Designing a minibinder against a CinA family protein

The binder covers a mostly hydrophobic surface on a CinA family protein from Acinetobacter indicus, where an exposed strand edge lies beside helices and charged side chains line the rim.

Target sequence: MNKCCQLLAKKKLKVTFIESASAGYLAYRFSLNKNSGDILNGSLVCYDANLKVSILKISKKFLEKYSLESAEVTEQLVLKAKQIIDSDIFVGCTGWLCCIKILKIELS

Starting binder, 94 residues: EPKYNIIVFYAFSNKGKIEGVFILKGISKEEAEEVVAINLKDFPVKADIEEDSNGNVRITVEMEEEEDEDDEAYLELLLDILEIGLLLIAIFSQ

Predicted complex (target, then binder):
Amino acid sequence: MNKCCQLLAKKKLKVTFIESASAGYLAYRFSLNKNSGDILNGSLVCYDANLKVSILKISKKFLEKYSLESAEVTEQLVLKAKQIIDSDIFVGCTGWLCCIKILKIELS
Amino acid sequence: EPKYNIIVFYAFSNKGKIEGVFILKGISKEEAEEVVAINLKDFPVKADIEEDSNGNVRITVEMEEEEDEDDEAYLELLLDILEIGLLLIAIFSQ
């Protein structure tokens, strides 16, 4: 992880984590690395489905249609977080053992 | 303007194995093969690189270990996949 964090820091890229069942574990483990203080923007733990609705504004209909640990919900965590948080990279994770989504925001 | 557009990296568990998928726009298959060979050599992964019908490059990485992993060992594999995804994004950004 140190090589990854060094390169992210060199390119001045910020990472934000959006977690559900992993409960902040990914952000915590990332924070232990040498250069993480330069690149970790923050994290949001939307553990319960109601927080995905109230904080991230994911619709209840969407969450009824897809499993809470699906790739579709994981992608929505990232896409909705992008609307309220400034970051270069978003990491979404649902179902601790099932899904991670990482989205780099394209510069324009 | 960035040379490459990074579309998505995602990882998922399929009982006894973890796969990561990275999708890039604006890179050749040959460029992706070189980057993977250099930067992923120290990871216990198998990598497959394909060009899709849209001209995007798809990098699929698979962890070599299987079931019988306890939860702690599985978490380390998950962190390795996260590292690979972030590393590839860092390399191909700007």

All structures and binding outcomes here are computed, and none comes from an experiment.

Initially, the binder's first strand pairs with the backbone of target Cys98, Ile100 and Ile102. Its second helix sets Leu82, Leu86 and Ala90 against hydrophobic target residues, including Phe17, Phe30 and Leu7. Mutations are always made in the best binder so far, called the working design.

1. Isoleucine 6 to glutamate, tyrosine 10 to glutamate and leucine 75 to glutamine together increase predicted affinity. Where the old side chains only packed, Glu6 forms a salt bridge with target Lys82, Glu10 forms one with target Lys101, and Gln75 hydrogen-bonds to target Tyr25. Any of these polar matches may contribute. This becomes the working design.

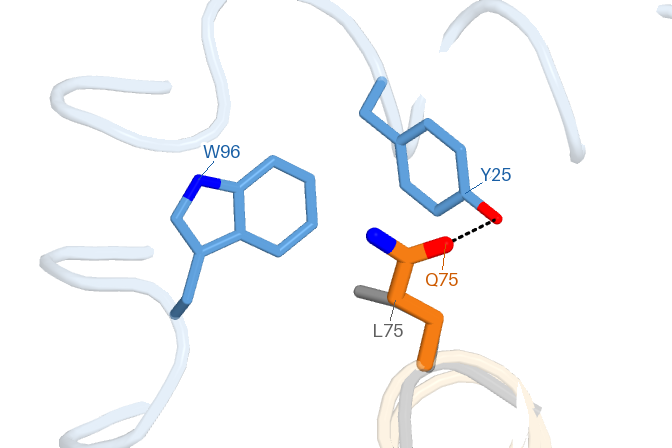
Leucine 75 (gray) to glutamine (orange), with target Tyr25 and Trp96 (blue). These views use one predicted model apiece and draw its polar contacts as dashes; the text counts only contacts that most of the models share.

2. With glutamate 6 to threonine, tyrosine 74 to leucine, leucine 78 to isoleucine and glutamate 83 to methionine, the design underperforms in silico. Thr6 lacks the bridge to target Lys82, Leu74 leaves target Trp96 and Leu97, and Met83 loses the hydrogen bond to target Met1. Packing at binder position 78 loosens and the pose shifts. The mutations are dropped.

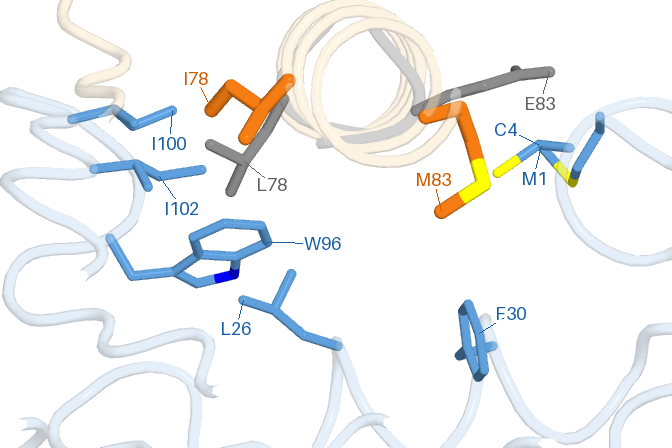
Leucine 78 to isoleucine and glutamate 83 to methionine, with target Met1, Phe30, Trp96 and Ile100.

3. Lysine 3 to arginine, glutamate 10 to leucine, leucine 78 to isoleucine and serine 93 to threonine decrease predicted affinity and are set aside. Binder positions 3 and 10 lose their salt bridges to target Glu75 and Lys101, and strand pairing thins. New packing of Thr93 against target Leu13 apparently cannot compensate.

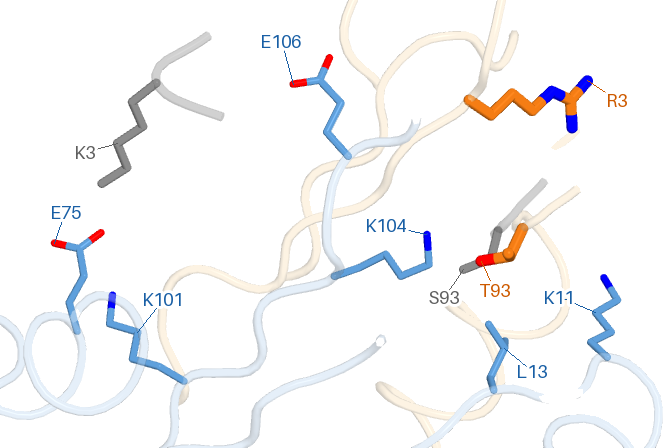
Serine 93 to threonine and lysine 3 to arginine, with target Lys11, Leu13, Glu75 and Lys104.

4. Combining proline 2 to glutamate with phenylalanine 9 to isoleucine lowers predicted affinity. Glu2 only grazes the target. Ile9 still rests on target Ile102 but loses its backbone hydrogen bond there, suggesting that the aromatic ring helps seat the strand. Neither mutation is kept.

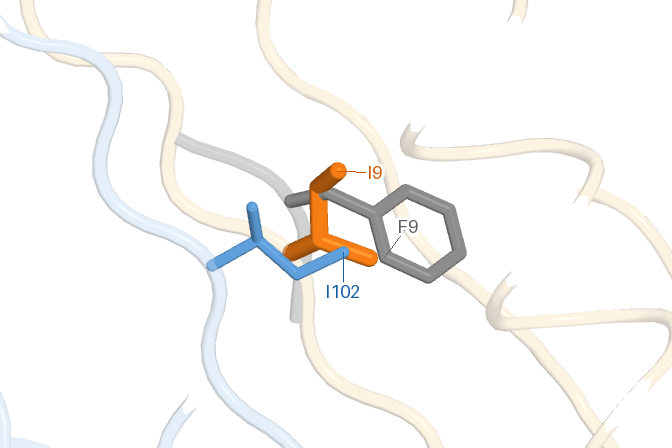
Phenylalanine 9 to isoleucine, with target Ile102.

5. A design carrying glutamate 6 to aspartate and leucine 78 to isoleucine outperforms the working design in silico and replaces it. Asp6 keeps the bridge to target Lys82 and adds a hydrogen bond to the backbone of target Glu106, so the shorter acid may suit this loop. Ile78 moves from target Leu26, Trp96 and Ile100 to Leu97, but its own effect is unresolved.

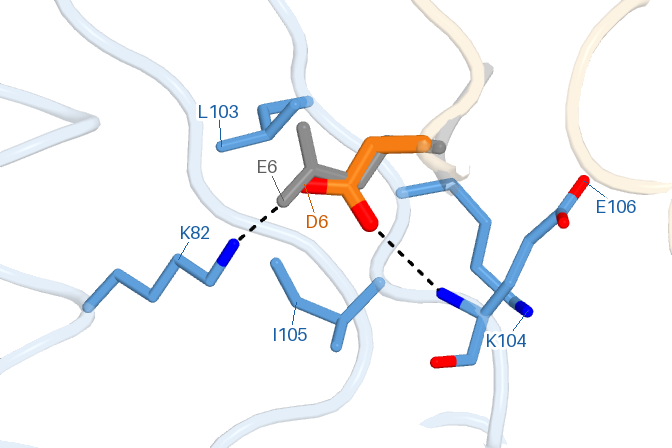
Glutamate 6 to aspartate, with target Lys82, Leu103 and Glu106.

6. After aspartate 6 to isoleucine, phenylalanine 12 to aspartate, glutamine 75 to leucine and alanine 90 to serine, predicted affinity decreases sharply. Ile6 cannot bridge to target Lys82, Asp12 gives up the ring's packing against target Ala71 and Cys99, and Leu75 loses the hydrogen bond to target Tyr25. Ser90 retains alanine's contacts. The working design stands.

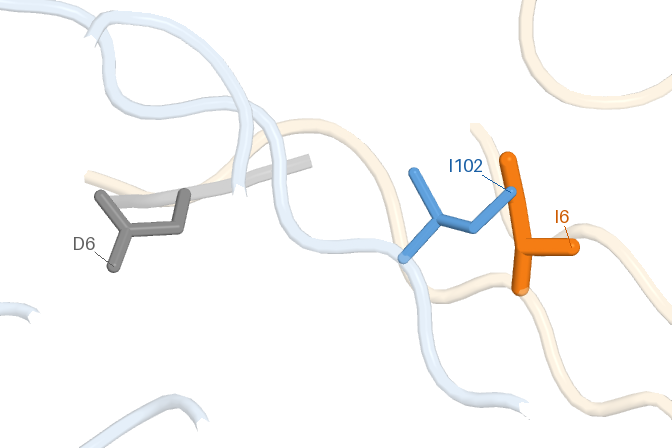
Aspartate 6 to isoleucine near target Ile102, with the old binder overlaid on the new pose.

7. Aspartate 6 to isoleucine, glutamate 10 to tyrosine and isoleucine 78 to leucine restore starting residues, and the design underperforms badly in silico. Leu78 regains target Leu26 and Ile100, but the bridges to target Lys82 and Lys101 disappear. Charge pairing seems to matter more than that packing, and the reversions are discarded.

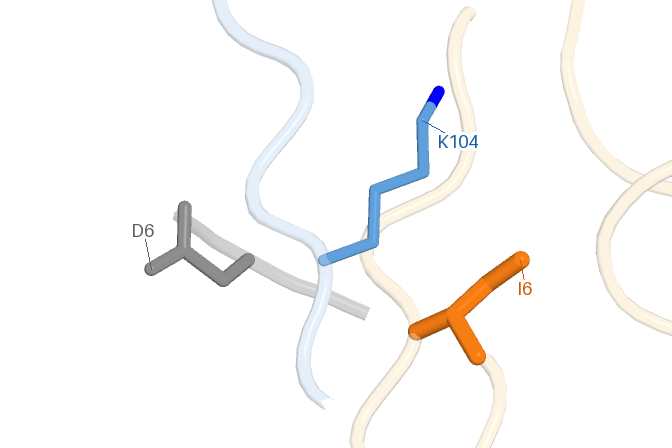
Aspartate 6 to isoleucine near target Lys104, with the old binder overlaid on the new pose.

8. Aspartate 6 to tryptophan, isoleucine 7 to tyrosine, glutamate 10 to histidine and leucine 87 to methionine cause a large decrease in predicted affinity. The binder docks differently, with Trp6 pairing with the backbone of target Phe90 and Gly92, although Met87 stays on target Cys4. Replacing both acids with rings plausibly unseats the strand. Nothing carries forward.

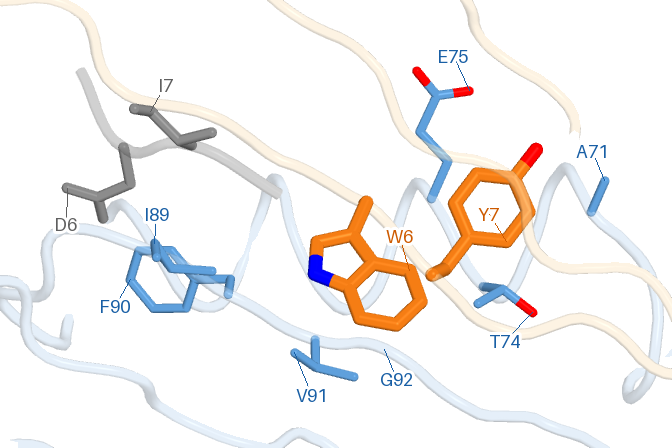
Aspartate 6 to tryptophan and isoleucine 7 to tyrosine near target Thr74, Glu75, Phe90 and Gly92, with the old binder overlaid on the new pose.

9. With tyrosine 4 to glutamate, isoleucine 7 to alanine, isoleucine 49 to valine and glutamate 65 to isoleucine, predicted affinity increases. Of these, only Ala7 steadily touches the target, keeping its backbone bond to Lys104 and now packing against Leu107. Binder Asn5 gains a backbone bond to that leucine, perhaps because alanine leaves room, though the other mutations could act indirectly. All four enter the working design.

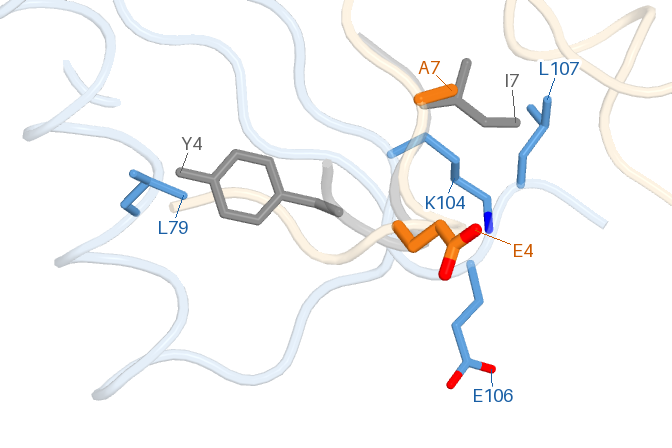
Isoleucine 7 to alanine and tyrosine 4 to glutamate, with target Leu79, Lys104, Glu106 and Leu107.

10. Alanine 11 to glycine, leucine 24 to tryptophan and alanine 90 to glutamine greatly decrease predicted affinity and are rejected. Gln90 loses the backbone hydrogen bond to target Lys11, and Trp24 finds no lasting target contact. Gly11 still pairs with target Ile100, but its flexibility may loosen the strand.

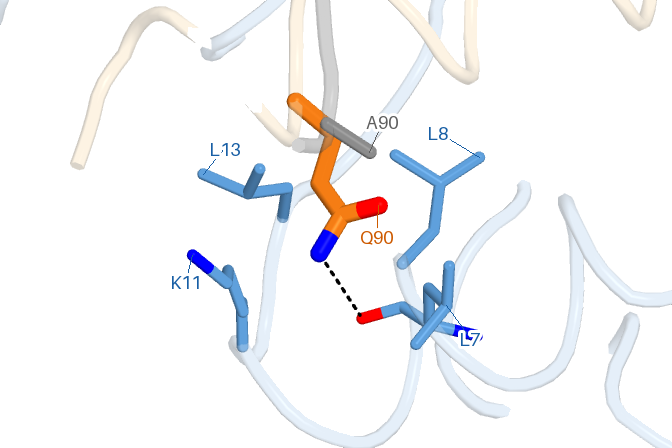
Alanine 90 to glutamine, with target Leu7, Leu8, Lys11 and Leu13.

11. The design with aspartate 6 to asparagine, glutamate 83 to leucine, isoleucine 89 to arginine and alanine 90 to serine underperforms by a wide margin in silico. Neutral Asn6 loses the bridge to target Lys82, and Leu83 the hydrogen bond to target Met1. Arg89 leaves target Ile89, perhaps because charge suits that hydrophobic spot poorly, while Ser90 leaves target Leu7 and Leu8. The pose shifts, and the design is dropped.

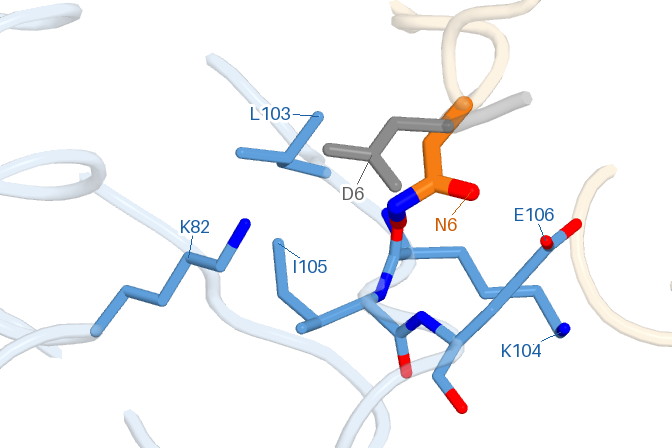
Aspartate 6 to asparagine, with target Lys82, Leu103, Lys104 and Glu106.

12. Glutamate 10 to aspartate and serine 13 to threonine leave predicted affinity essentially unchanged. Asp10 still bridges to target Lys101, and Thr13 still pairs with target Cys98. These conservative strand mutations appear tolerated but are not adopted.

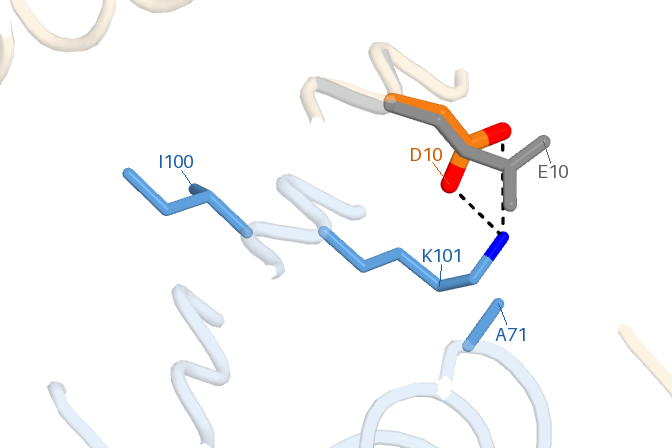
Glutamate 10 to aspartate, with target Ala71, Ile100 and Lys101.

13. With glutamate 1 to aspartate, leucine 79 to isoleucine and serine 93 to aspartate, the design roughly ties in silico. Asp1 remains peripheral, and Ile79 keeps target Arg29 while adding Tyr25. Asp93 gains a bridge to target Lys104 but approaches target Glu106, so attraction and repulsion may cancel. The working design stays.

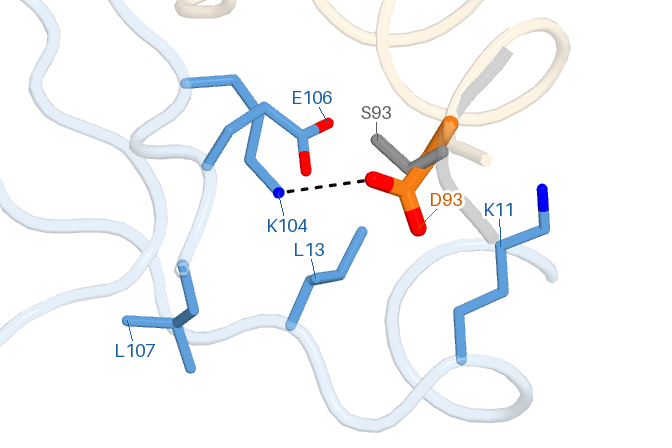
Serine 93 to aspartate, with target Lys11, Leu13, Lys104 and Glu106.

14. Aspartate 6 to tryptophan, phenylalanine 9 to valine, glutamate 83 to threonine and isoleucine 89 to methionine decrease predicted affinity steeply. Trp6 forfeits the bridge to target Lys82, and Thr83 the hydrogen bond to target Met1. Val9 pairs with target Ile100 instead of Ile102, suggesting that the strand slips out of register. None is retained.

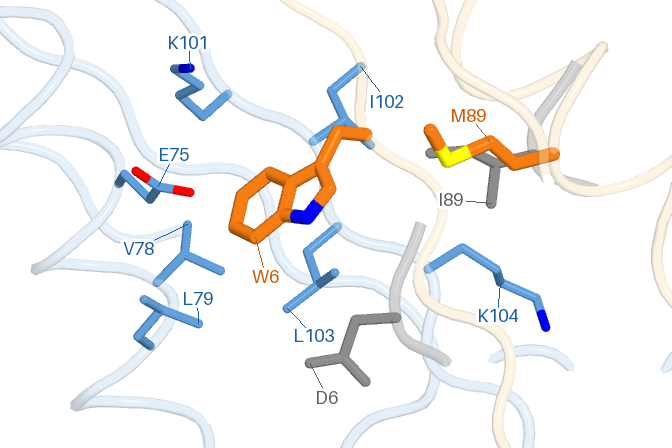
Aspartate 6 to tryptophan and isoleucine 89 to methionine near target Ile102, Leu103 and Lys104, with the old binder overlaid on the new pose.

15. Alanine 11 to lysine, glutamine 75 to leucine and alanine 90 to valine give a design that strongly underperforms in silico. Binder Lys11 no longer pairs with target Ile100, Leu75 lacks the hydrogen bond to target Tyr25, and binder Asp6 loses its salt bridge. Val90 reaches target Leu13, but this extra packing does not rescue the design, which is discarded.

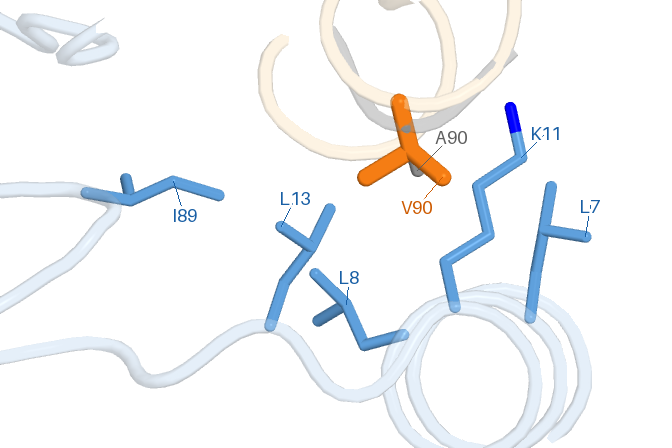
Alanine 90 to valine, with target Leu7, Leu8, Lys11 and Leu13.

16. Following phenylalanine 9 to valine, phenylalanine 92 to tyrosine and serine 93 to alanine, predicted affinity decreases greatly. Val9 and Ala93 preserve the old contacts, while Tyr92 leaves target Leu107. Binder Asn5 and Asp6 also lose their links to target Leu107 and Lys82. The local changes alone hardly explain so large a drop. The working design is unchanged.

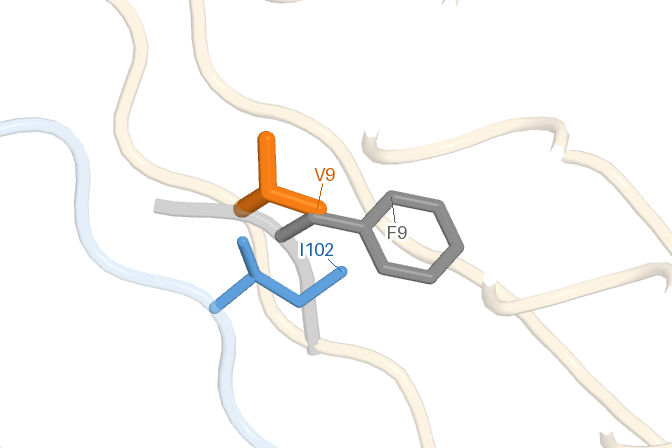
Phenylalanine 9 to valine, with target Ile102.

The best overall is design 9, which inherits mutations from designs 1 and 5. It far outperforms the starting binder in silico, and its interface is predicted with confidence.

Final sequence: EPKENDAVFEAFSNKGKIEGVFILKGISKEEAEEVVAINLKDFPVKADVEEDSNGNVRITVEMEIEEDEDDEAYQELILDILEIGLLLIAIFSQ

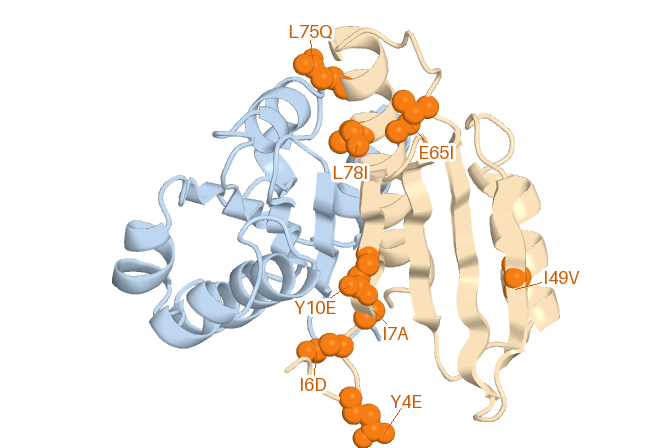
The final complex, with the target pale blue, the binder pale orange and side chains that differ from the start as orange spheres.

The predictions favor a binder whose first strand and preceding loop pair along the target from Cys98 to Leu107, with acids facing the nearby lysines. That means aspartate at binder position 6 for target Lys82, and either acid at 10 for target Lys101. The favored strand has alanine at 7 and 11 and phenylalanine at 9 and 12. On the binder's second helix, hydrophobic Leu82, Leu86 and Ile89 and small Ala90 cover the nonpolar patch, while polar Gln75, Glu76 and Glu83 meet target Tyr25, Arg29 and the Met1 backbone.

Because the mutations come in groups, these preferences remain inferences. The predictions argue against removing the acid at binder position 6 or 10, putting a branched aliphatic residue at 9, replacing alanine at 11 or 90, and giving up the hydrogen bonds at 75 or 83.